# Side chain by side chain: a minibinder for a zinc ribbon protein

The starting design was a 70-residue minibinder with three helices, modelled with its second and third helices lying against a mostly helical face of its target, a C4-type zinc ribbon domain-containing protein from Bacteria candidate phyla. All structures and binding outcomes here were computed, and none was measured.

Target sequence: MQDVIEMHLKLLFDLDNLIADMEEPSYKKIGFKIEDEASLELIRKRNQLLKKLPQELAQRYEILKKRYRQAIAPVESEFCLGCFQKLPTELLTRSKDIITCPNCGRILYWREKS

Starting design: NPALEEFDELLKKFSSYLDEVKKKGEKPDLAKMVKTYLQLLDEHPEVDDIYASNAVASVNAILRKYVASQ

Folding the sequences together gives this model.
Amino acid sequence: MQDVIEMHLKLLFDLDNLIADMEEPSYKKIGFKIEDEASLELIRKRNQLLKKLPQELAQRYEILKKRYRQAIAPVESEFCLGCFQKLPTELLTRSKDIITCPNCGRILYWREKS
Amino acid sequence: NPALEEFDELLKKFSSYLDEVKKKGEKPDLAKMVKTYLQLLDEHPEVDDIYASNAVASVNAILRKYVASQ
């Protein structure tokens, strides 16, 4: 169950990164445009993934996305790579729970384990 | 697995397409690339979300590399 939720979060995050990149000025400056239809399909797909998450987690993800643009953060060498703060050791021993960073609130994931 | 082969082939086509567009000095149709990828995902519901996520990340990495080279 947690592995499935993490898979949904990872895909949701990657889709939202793609959407956000298409809105960046650097893409527009070299002539990239996204059609309204393609944007709607991306948004539809990401909304379907949100519905597969527990409601509290989905709400946190949306708040974090609005606040930071990056709702989830990888963990590397005991650090949250969203805010670059060292994580307390007790968080690092909780392998089955969905964990949030105590400093920035981002949802944490471990790339190497999943 | 035939579905995974289709995704790999599509990623190859995207990479080749972007290389050709760069050589010709043209602008890529980014919306069409994204739409094609999403259609392939919809055609293969048997593909789990971790593989789908890796494929999206690969598409995004290809796009980011292209943008950075401009």
């Amino acid at each position: 169950m947690q592995d499935v939720i993490e898979m949904h979060l990872k895909l949701l995050f990657d889709l939202d990164n793609l959407i956000a990149d298409m809105e960046e000025p650097s893409y527009k400056k070299i002539g990239f445009k996204i059609e309204d239809e393609a944007s709607l399909e991306l948004i539809r797909k990401r909304n379907q993934l949100l519905k597969k998450l527990p409601q509290e987690l989905a709400q946190r993800y949306e708040i974090l996305k609005k606040r930071y643009r990056q709702a989830i953060a990888p963990v590397e060498s005991e650090f949250c790579l969203g805010c670059f703060q060292k994580l307390p050791t007790e968080l690092l021993t909780r392998s089955k729970d969905i964990i949030t960073c105590p400093n920035c609130g981002r949802i944490l994931y471990w790339r190497e384990k999943s | 697995n035939p579905a995974l082969e289709e995704f790999d082939e599509l990623l190859k086509k995207f990479s080749s397409y972007l290389d050709e567009v760069k050589k010709k000095g043209e602008k890529p149709d980014l919306a069409k690339m994204v739409k094609t990828y999403l259609q392939l995902l919809d055609e293969h519901p048997e593909v789990d979300d971790i593989y789908a996520s890796n494929a999206v990340a690969s598409v995004n990495a290809i796009l980011r590399k292209y943008v950075a080279s401009q």

Helix 3 ran the length of the site. At its beginning, binder Asp49, Ile50, Ala52 and Ser53 met target Met7, His8, Lys10, Leu11 and Asp14. Midway, binder Val56 lay against target Asp14 and Leu15, while binder Asn60 and Arg64 made polar contacts with target Asp21. At the far end, binder Val67 rested on target Ser26, Tyr27 and Ile30. Helix 2 added hydrophobic packing, along with salt bridges from binder Lys35 to target Glu37 and from binder Asp42 to target Lys45.

Each design was made from the best one so far, called the current lead.

## 1. N60Y

Predicted binding was far weaker with N60Y. In the middle of helix 3, binder Asn60 had packed against target Leu18 and hydrogen-bonded to Asp21. The tyrosine variant could not be placed reliably on the target, so its contacts were unknown. A large ring may simply not fit where a compact amide had served.

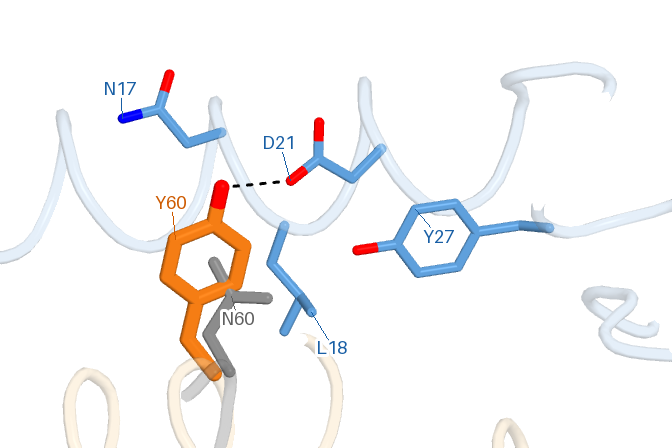
N60Y with target Asn17, Leu18, Asp21 and Tyr27, showing the old side chain in gray, the new one in orange and target residues in blue. Each close-up shows one of several predicted models, with close polar atoms joined by dashes; only those that persist from model to model count as bonds in the text.

## 2. N60L/V67I

The calculation disfavored N60L/V67I and gave no dependable binding mode. Leucine is close to asparagine in size but cannot hydrogen-bond to target Asp21, and isoleucine adds bulk where binder Val67 had met target Ser26, Tyr27 and Ile30. Either substitution could have been responsible.

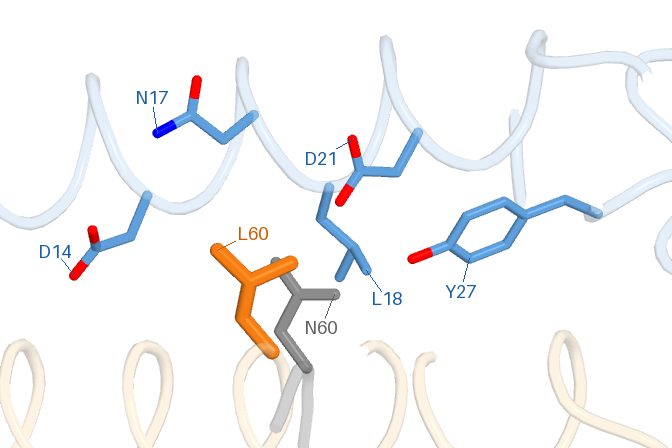
N60L with target Asp14, Asn17, Leu18, Asp21 and Tyr27.

## 3. I50M/V67T

I50M/V67T lowered predicted affinity, leaving the starting design as the current lead. Binder Ile50 had leaned on target Lys10, at the opposite end of helix 3 from Val67. Threonine would bring a hydroxyl to the largely nonpolar patch around target Tyr27 and Ile30, a plausible cost. However, the new complex was too uncertain to interpret, and neither substitution was tested alone.

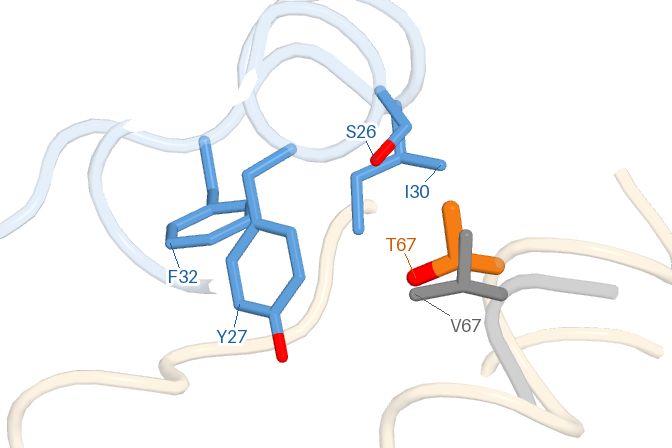
V67T with target Ser26, Tyr27, Ile30 and Phe32.

## 4. I50Y/S53G

I50Y/S53G was predicted to stabilize the complex greatly, and this design became the current lead. Where binder Ile50 had touched target Lys10, Tyr50 covered both Met7 and Lys10. One turn along the helix, Gly53 gave up serine's hydrogen bonds to target Lys10 and Asp14 and only grazed the surface.

Neighboring residues gained contacts: binder Asn54 hydrogen-bonded to target Lys10, binder Asp48 reached target Met7, and binder Asp49 packed against target His8. The broad ring and the missing side chain may together have let the helix settle more snugly, though their shares of the gain could not be separated.

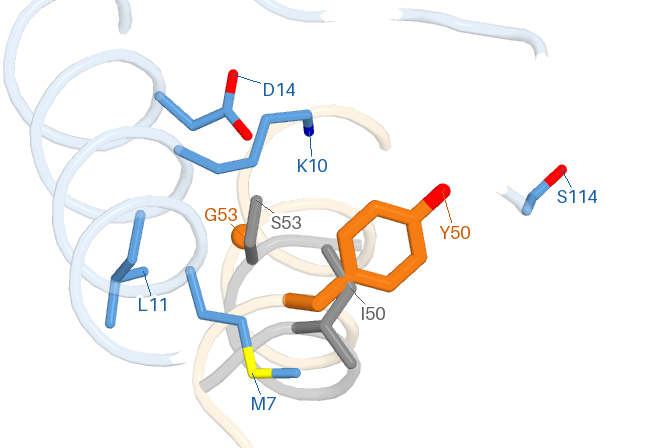
I50Y and S53G with target Met7, Lys10, Leu11 and Asp14.

## 5. D49H/A52W

With D49H/A52W, predicted affinity was much lower than for the current lead. Binder His49 kept aspartate's contacts with target Met7 and His8, including the hydrogen bond, but lost Leu11. Binder Trp52, despite its size, only brushed the same leucine, on which alanine had packed. Poorer coverage of target Leu11 may therefore have outweighed a new contact between binder Tyr50 and target Tyr109.

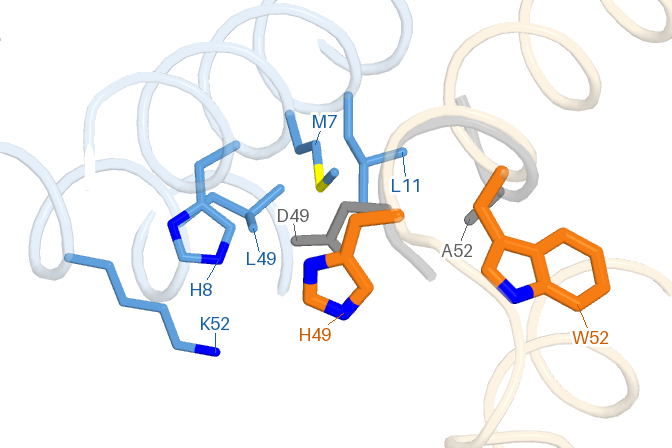
D49H and A52W with target Met7, His8, Leu11 and Leu49.

## 6. D48N

D48N was predicted to be beneficial and joined I50Y/S53G in the current lead. This binder residue sat in the loop before helix 3 and lay against target Met7 both before and after, so the contacts did not explain the gain. One possibility is that a neutral amide is easier than a charged carboxylate to shield from water beside a methionine.

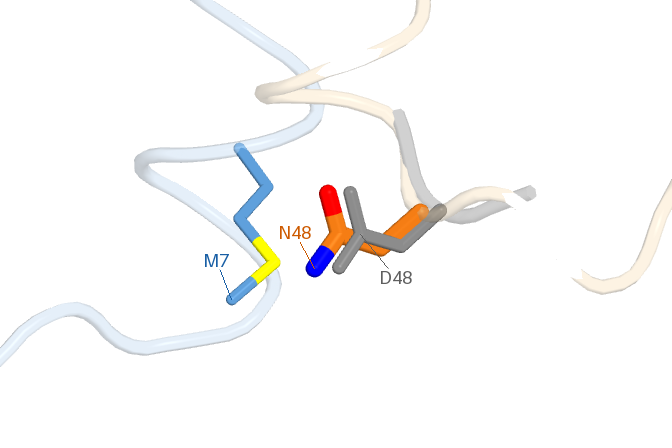
D48N with target Met7.

## 7. L63V

The calculation strongly disfavored L63V. Binder Leu63, in helix 3, had made only glancing contact with target Leu18 and Tyr27, yet the valine variant had no trustworthy placement on the target. Such light contacts hardly accounted for the loss. Valine branches next to the backbone and suits helices less well than leucine, so it may have disturbed the binder's own structure.

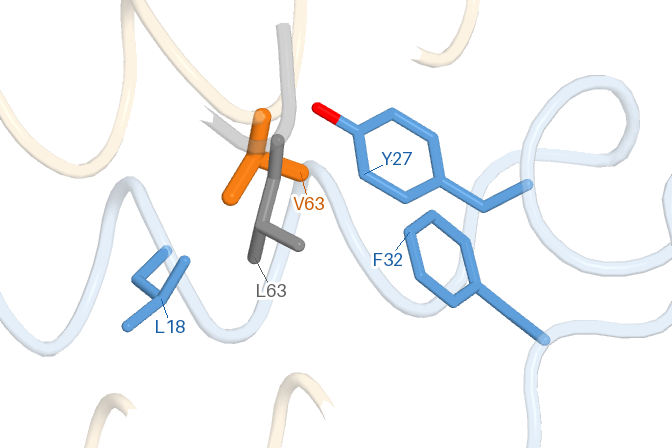
L63V with target Leu18, Tyr27 and Phe32.

## 8. L30F/Y50R

L30F/Y50R was predicted to be highly deleterious. On helix 2, binder Phe30 touched target Ile30 and Phe32, just as leucine had. In the current lead, binder Tyr50 packed against target Met7, Lys10 and Glu112 and hydrogen-bonded to the Glu112 backbone, whereas Arg50 found no lasting partner. Binder Asn48 and Asp49 also came away from target Met7. The contacts pointed toward position 50, although this pair alone could not settle the cause.

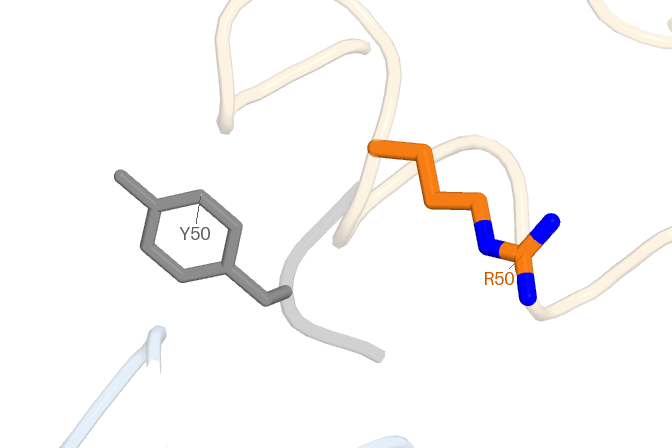
Y50R with the old binder laid onto the new pose and no target residue close enough to draw.

## 9. K35I/D49H

Predicted binding fell sharply with K35I/D49H. Binder Ile35 exchanged lysine's salt bridge to target Glu37 for packing on Ala38, Glu41 and Leu42, and its helix 2 neighbors gained contacts with target Leu15 and Leu18.

On helix 3, His49 retained only target Met7, losing His8 and Leu11. Binder Tyr50 slipped off target Met7, and binder Ala52 off target Leu11. Both designs containing His49 lost packing on that leucine, which cast suspicion on the histidine without isolating it.

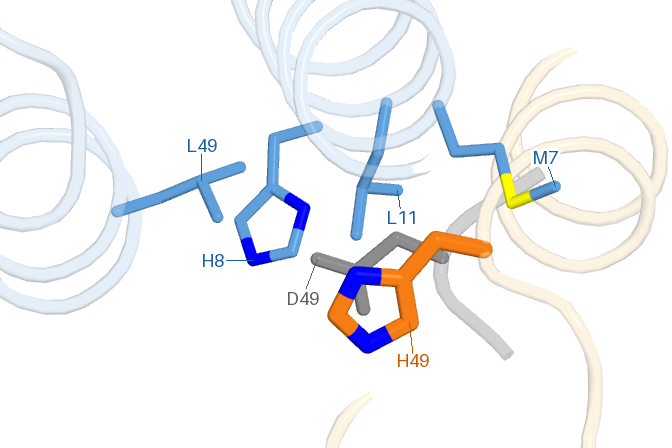
D49H with target Met7, His8, Leu11 and Leu49.

## 10. Y50R

On its own, Y50R was predicted to destabilize the complex severely. The arginine again kept none of tyrosine's contacts with target Met7, Lys10 and Glu112. The binder shifted, bringing its Ala31 onto target Glu37 and Ala38 and its Pro45 onto target Met7. Meanwhile, binder Asn48 left Met7, and binder Asp49 lost its hydrogen bond to target His8.

Y50R was thus enough for a large loss without L30F. A flexible, positive side chain is probably a poor replacement for a flat ring beside target Lys10, which is also positive.

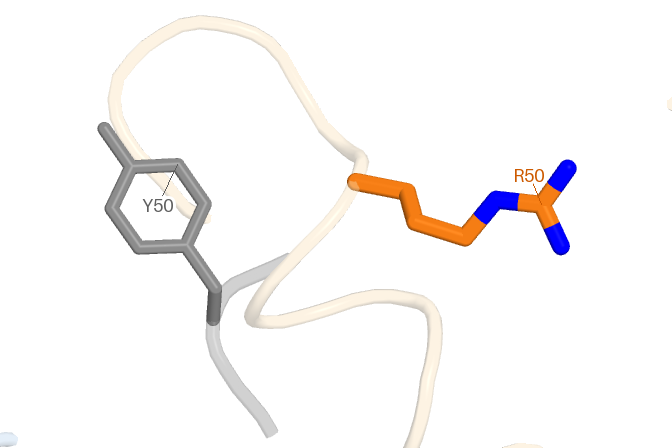
Y50R as a single substitution, with the old binder overlaid on the new pose and no target residue near enough to show.

## 11. E5K

E5K was predicted to be neutral and was not kept. Neither glutamate nor lysine at this helix 1 position made a persistent contact with the target, which probably explains why even a charge reversal mattered so little.

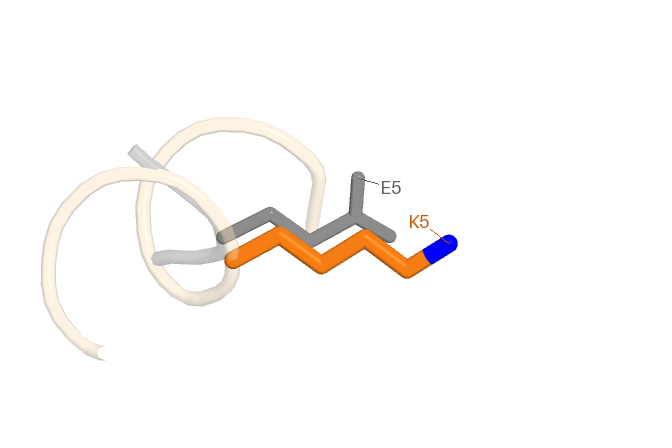
E5K, with no target residue close enough to draw.

## 12. L38E

Predicted affinity was about the same with L38E, so the current lead stood. On helix 2, binder Leu38 had lain across target Glu41, Leu42 and Lys45, while glutamate touched only Leu42. This patch mixes charged and nonpolar groups, which may let it accept either kind of side chain, although no new salt bridge appeared.

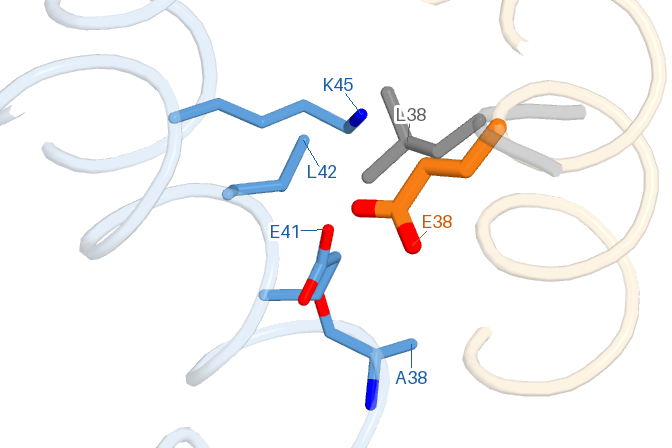
L38E with target Ala38, Glu41, Leu42 and Lys45.

## 13. V59I/V67M

The calculation neither favored nor disfavored V59I/V67M, and the pair was not carried forward. Binder Ile59 skimmed target Leu18 as valine had, and binder Met67 kept the contacts with target Ser26, Tyr27 and Ile30. Nearby, binder Leu30 gained target Tyr27, while binder Tyr66 and Gln70 lost target Ile30. These changes may have roughly cancelled.

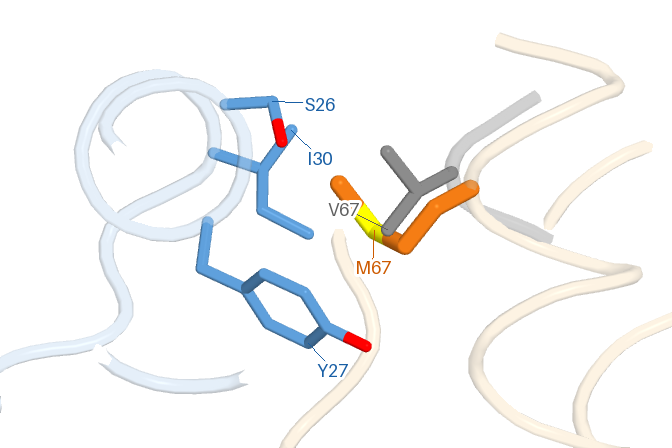
V67M with target Ser26, Tyr27 and Ile30.

## 14. Y50H

Y50H made predicted binding much weaker. Binder His50 still touched target Met7, but lost tyrosine's packing on Lys10 and Glu112 and its hydrogen bond to the Glu112 backbone. Being aromatic was apparently not enough. The smaller, more polar ring probably lacked the reach to span the target's helix and the loop carrying Glu112.

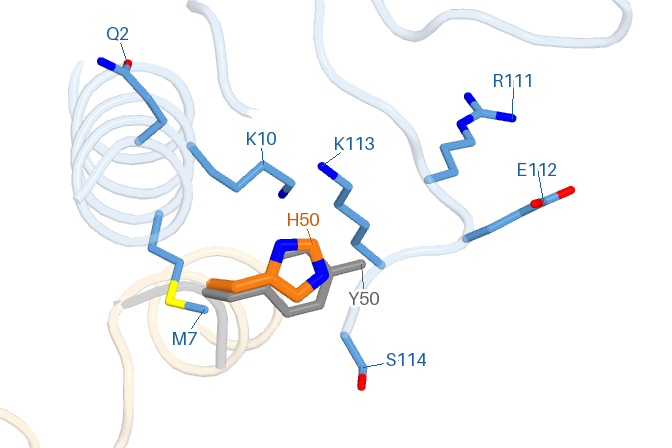
Y50H with target residues including Met7, Lys10, Arg111 and Glu112.

## 15. L63A

L63A was predicted to be deleterious, though less so than L63V. Binder Ala63 kept a faint contact with target Tyr27 and lost the one with Leu18, while binder Leu30 gained packing on Tyr27. Because alanine is smaller than valine, lost volume alone could not explain the order. Leucine may both fill space and support the helix, with alanine doing only the second job and valine doing neither well.

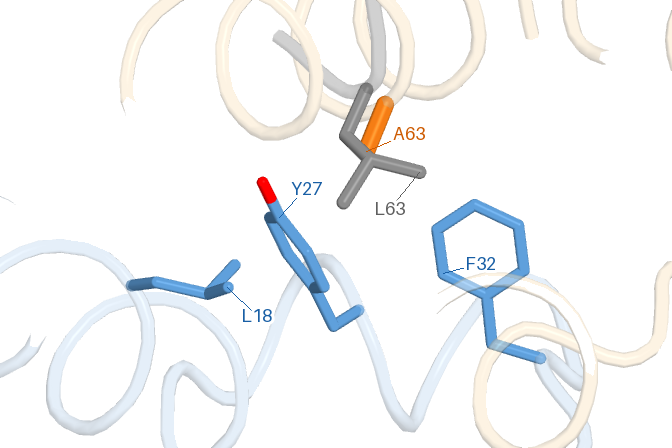
L63A with target Leu18, Tyr27 and Phe32.

## 16. A52K

Predicted affinity was higher with A52K, which was added to the current lead. Binder Lys52 packed against target Leu11, as alanine had. Elsewhere, binder Tyr50 gained target Arg111, and binder Lys35 lost its packing on target Glu37 but kept the salt bridge.

Lys52 formed no salt bridge of its own, and the contacts left the reason for the gain uncertain. Its slim, flexible chain may cover Leu11 better than either a methyl group or the rigid tryptophan tried alongside D49H.

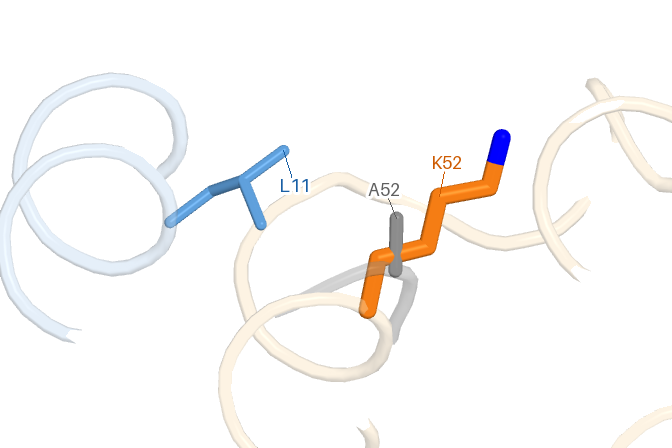
A52K with target Leu11.

## The resulting design

Design 16 was the best overall. It carried D48N/I50Y/A52K/S53G, all clustered around the beginning of helix 3, and its predicted binding was far stronger than that of the starting design, with a confidently modelled interface.

Final sequence: NPALEEFDELLKKFSSYLDEVKKKGEKPDLAKMVKTYLQLLDEHPEVNDYYKGNAVASVNAILRKYVASQ

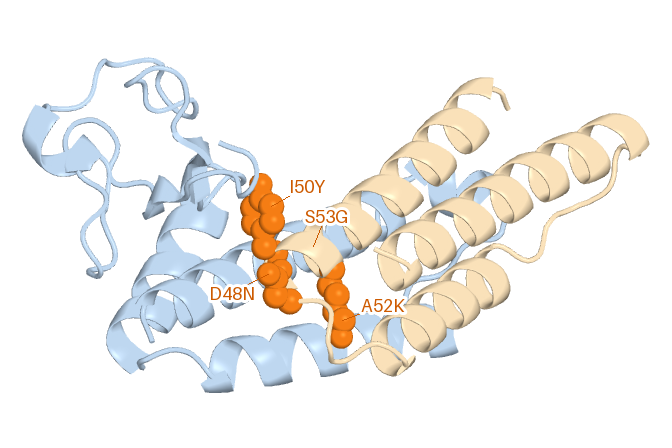
The whole final complex, with the target in pale blue, the binder in pale orange and the side chains that differ from the start as orange spheres.

## What this target wants from a binder

The predictions favored tyrosine at binder position 50, where it ultimately joined target Met7 and Lys10 to Tyr109, Arg111 and Glu112. Around it, they favored a neutral amide at 48 beside target Met7, aspartate at 49 hydrogen-bonded to target His8, and lysine at 52 over target Leu11. Glycine at 53 was favored together with Tyr50, though that substitution was never tested alone.

Farther along helix 3, the calculation preferred a compact hydrogen-bonding asparagine at 60, facing target Leu18 and Asp21, and leucine at 63 despite its light contacts. The best model also kept nonpolar binder residues at 30, 34, 56 and 67, and salt bridges from binder Lys35, Asp42 and Arg64 to target Glu37, Lys45 and Asp21, respectively. None of these was varied in isolation. Binder positions 5 and 38 tolerated the charge changes tried.

The clearest things to avoid, by these predictions, were arginine or histidine at 50, a bulky tyrosine at 60, and smaller residues at 63, especially valine. Histidine at 49 was suspect too, since both designs containing it loosened the packing on target Leu11 and were strongly disfavored.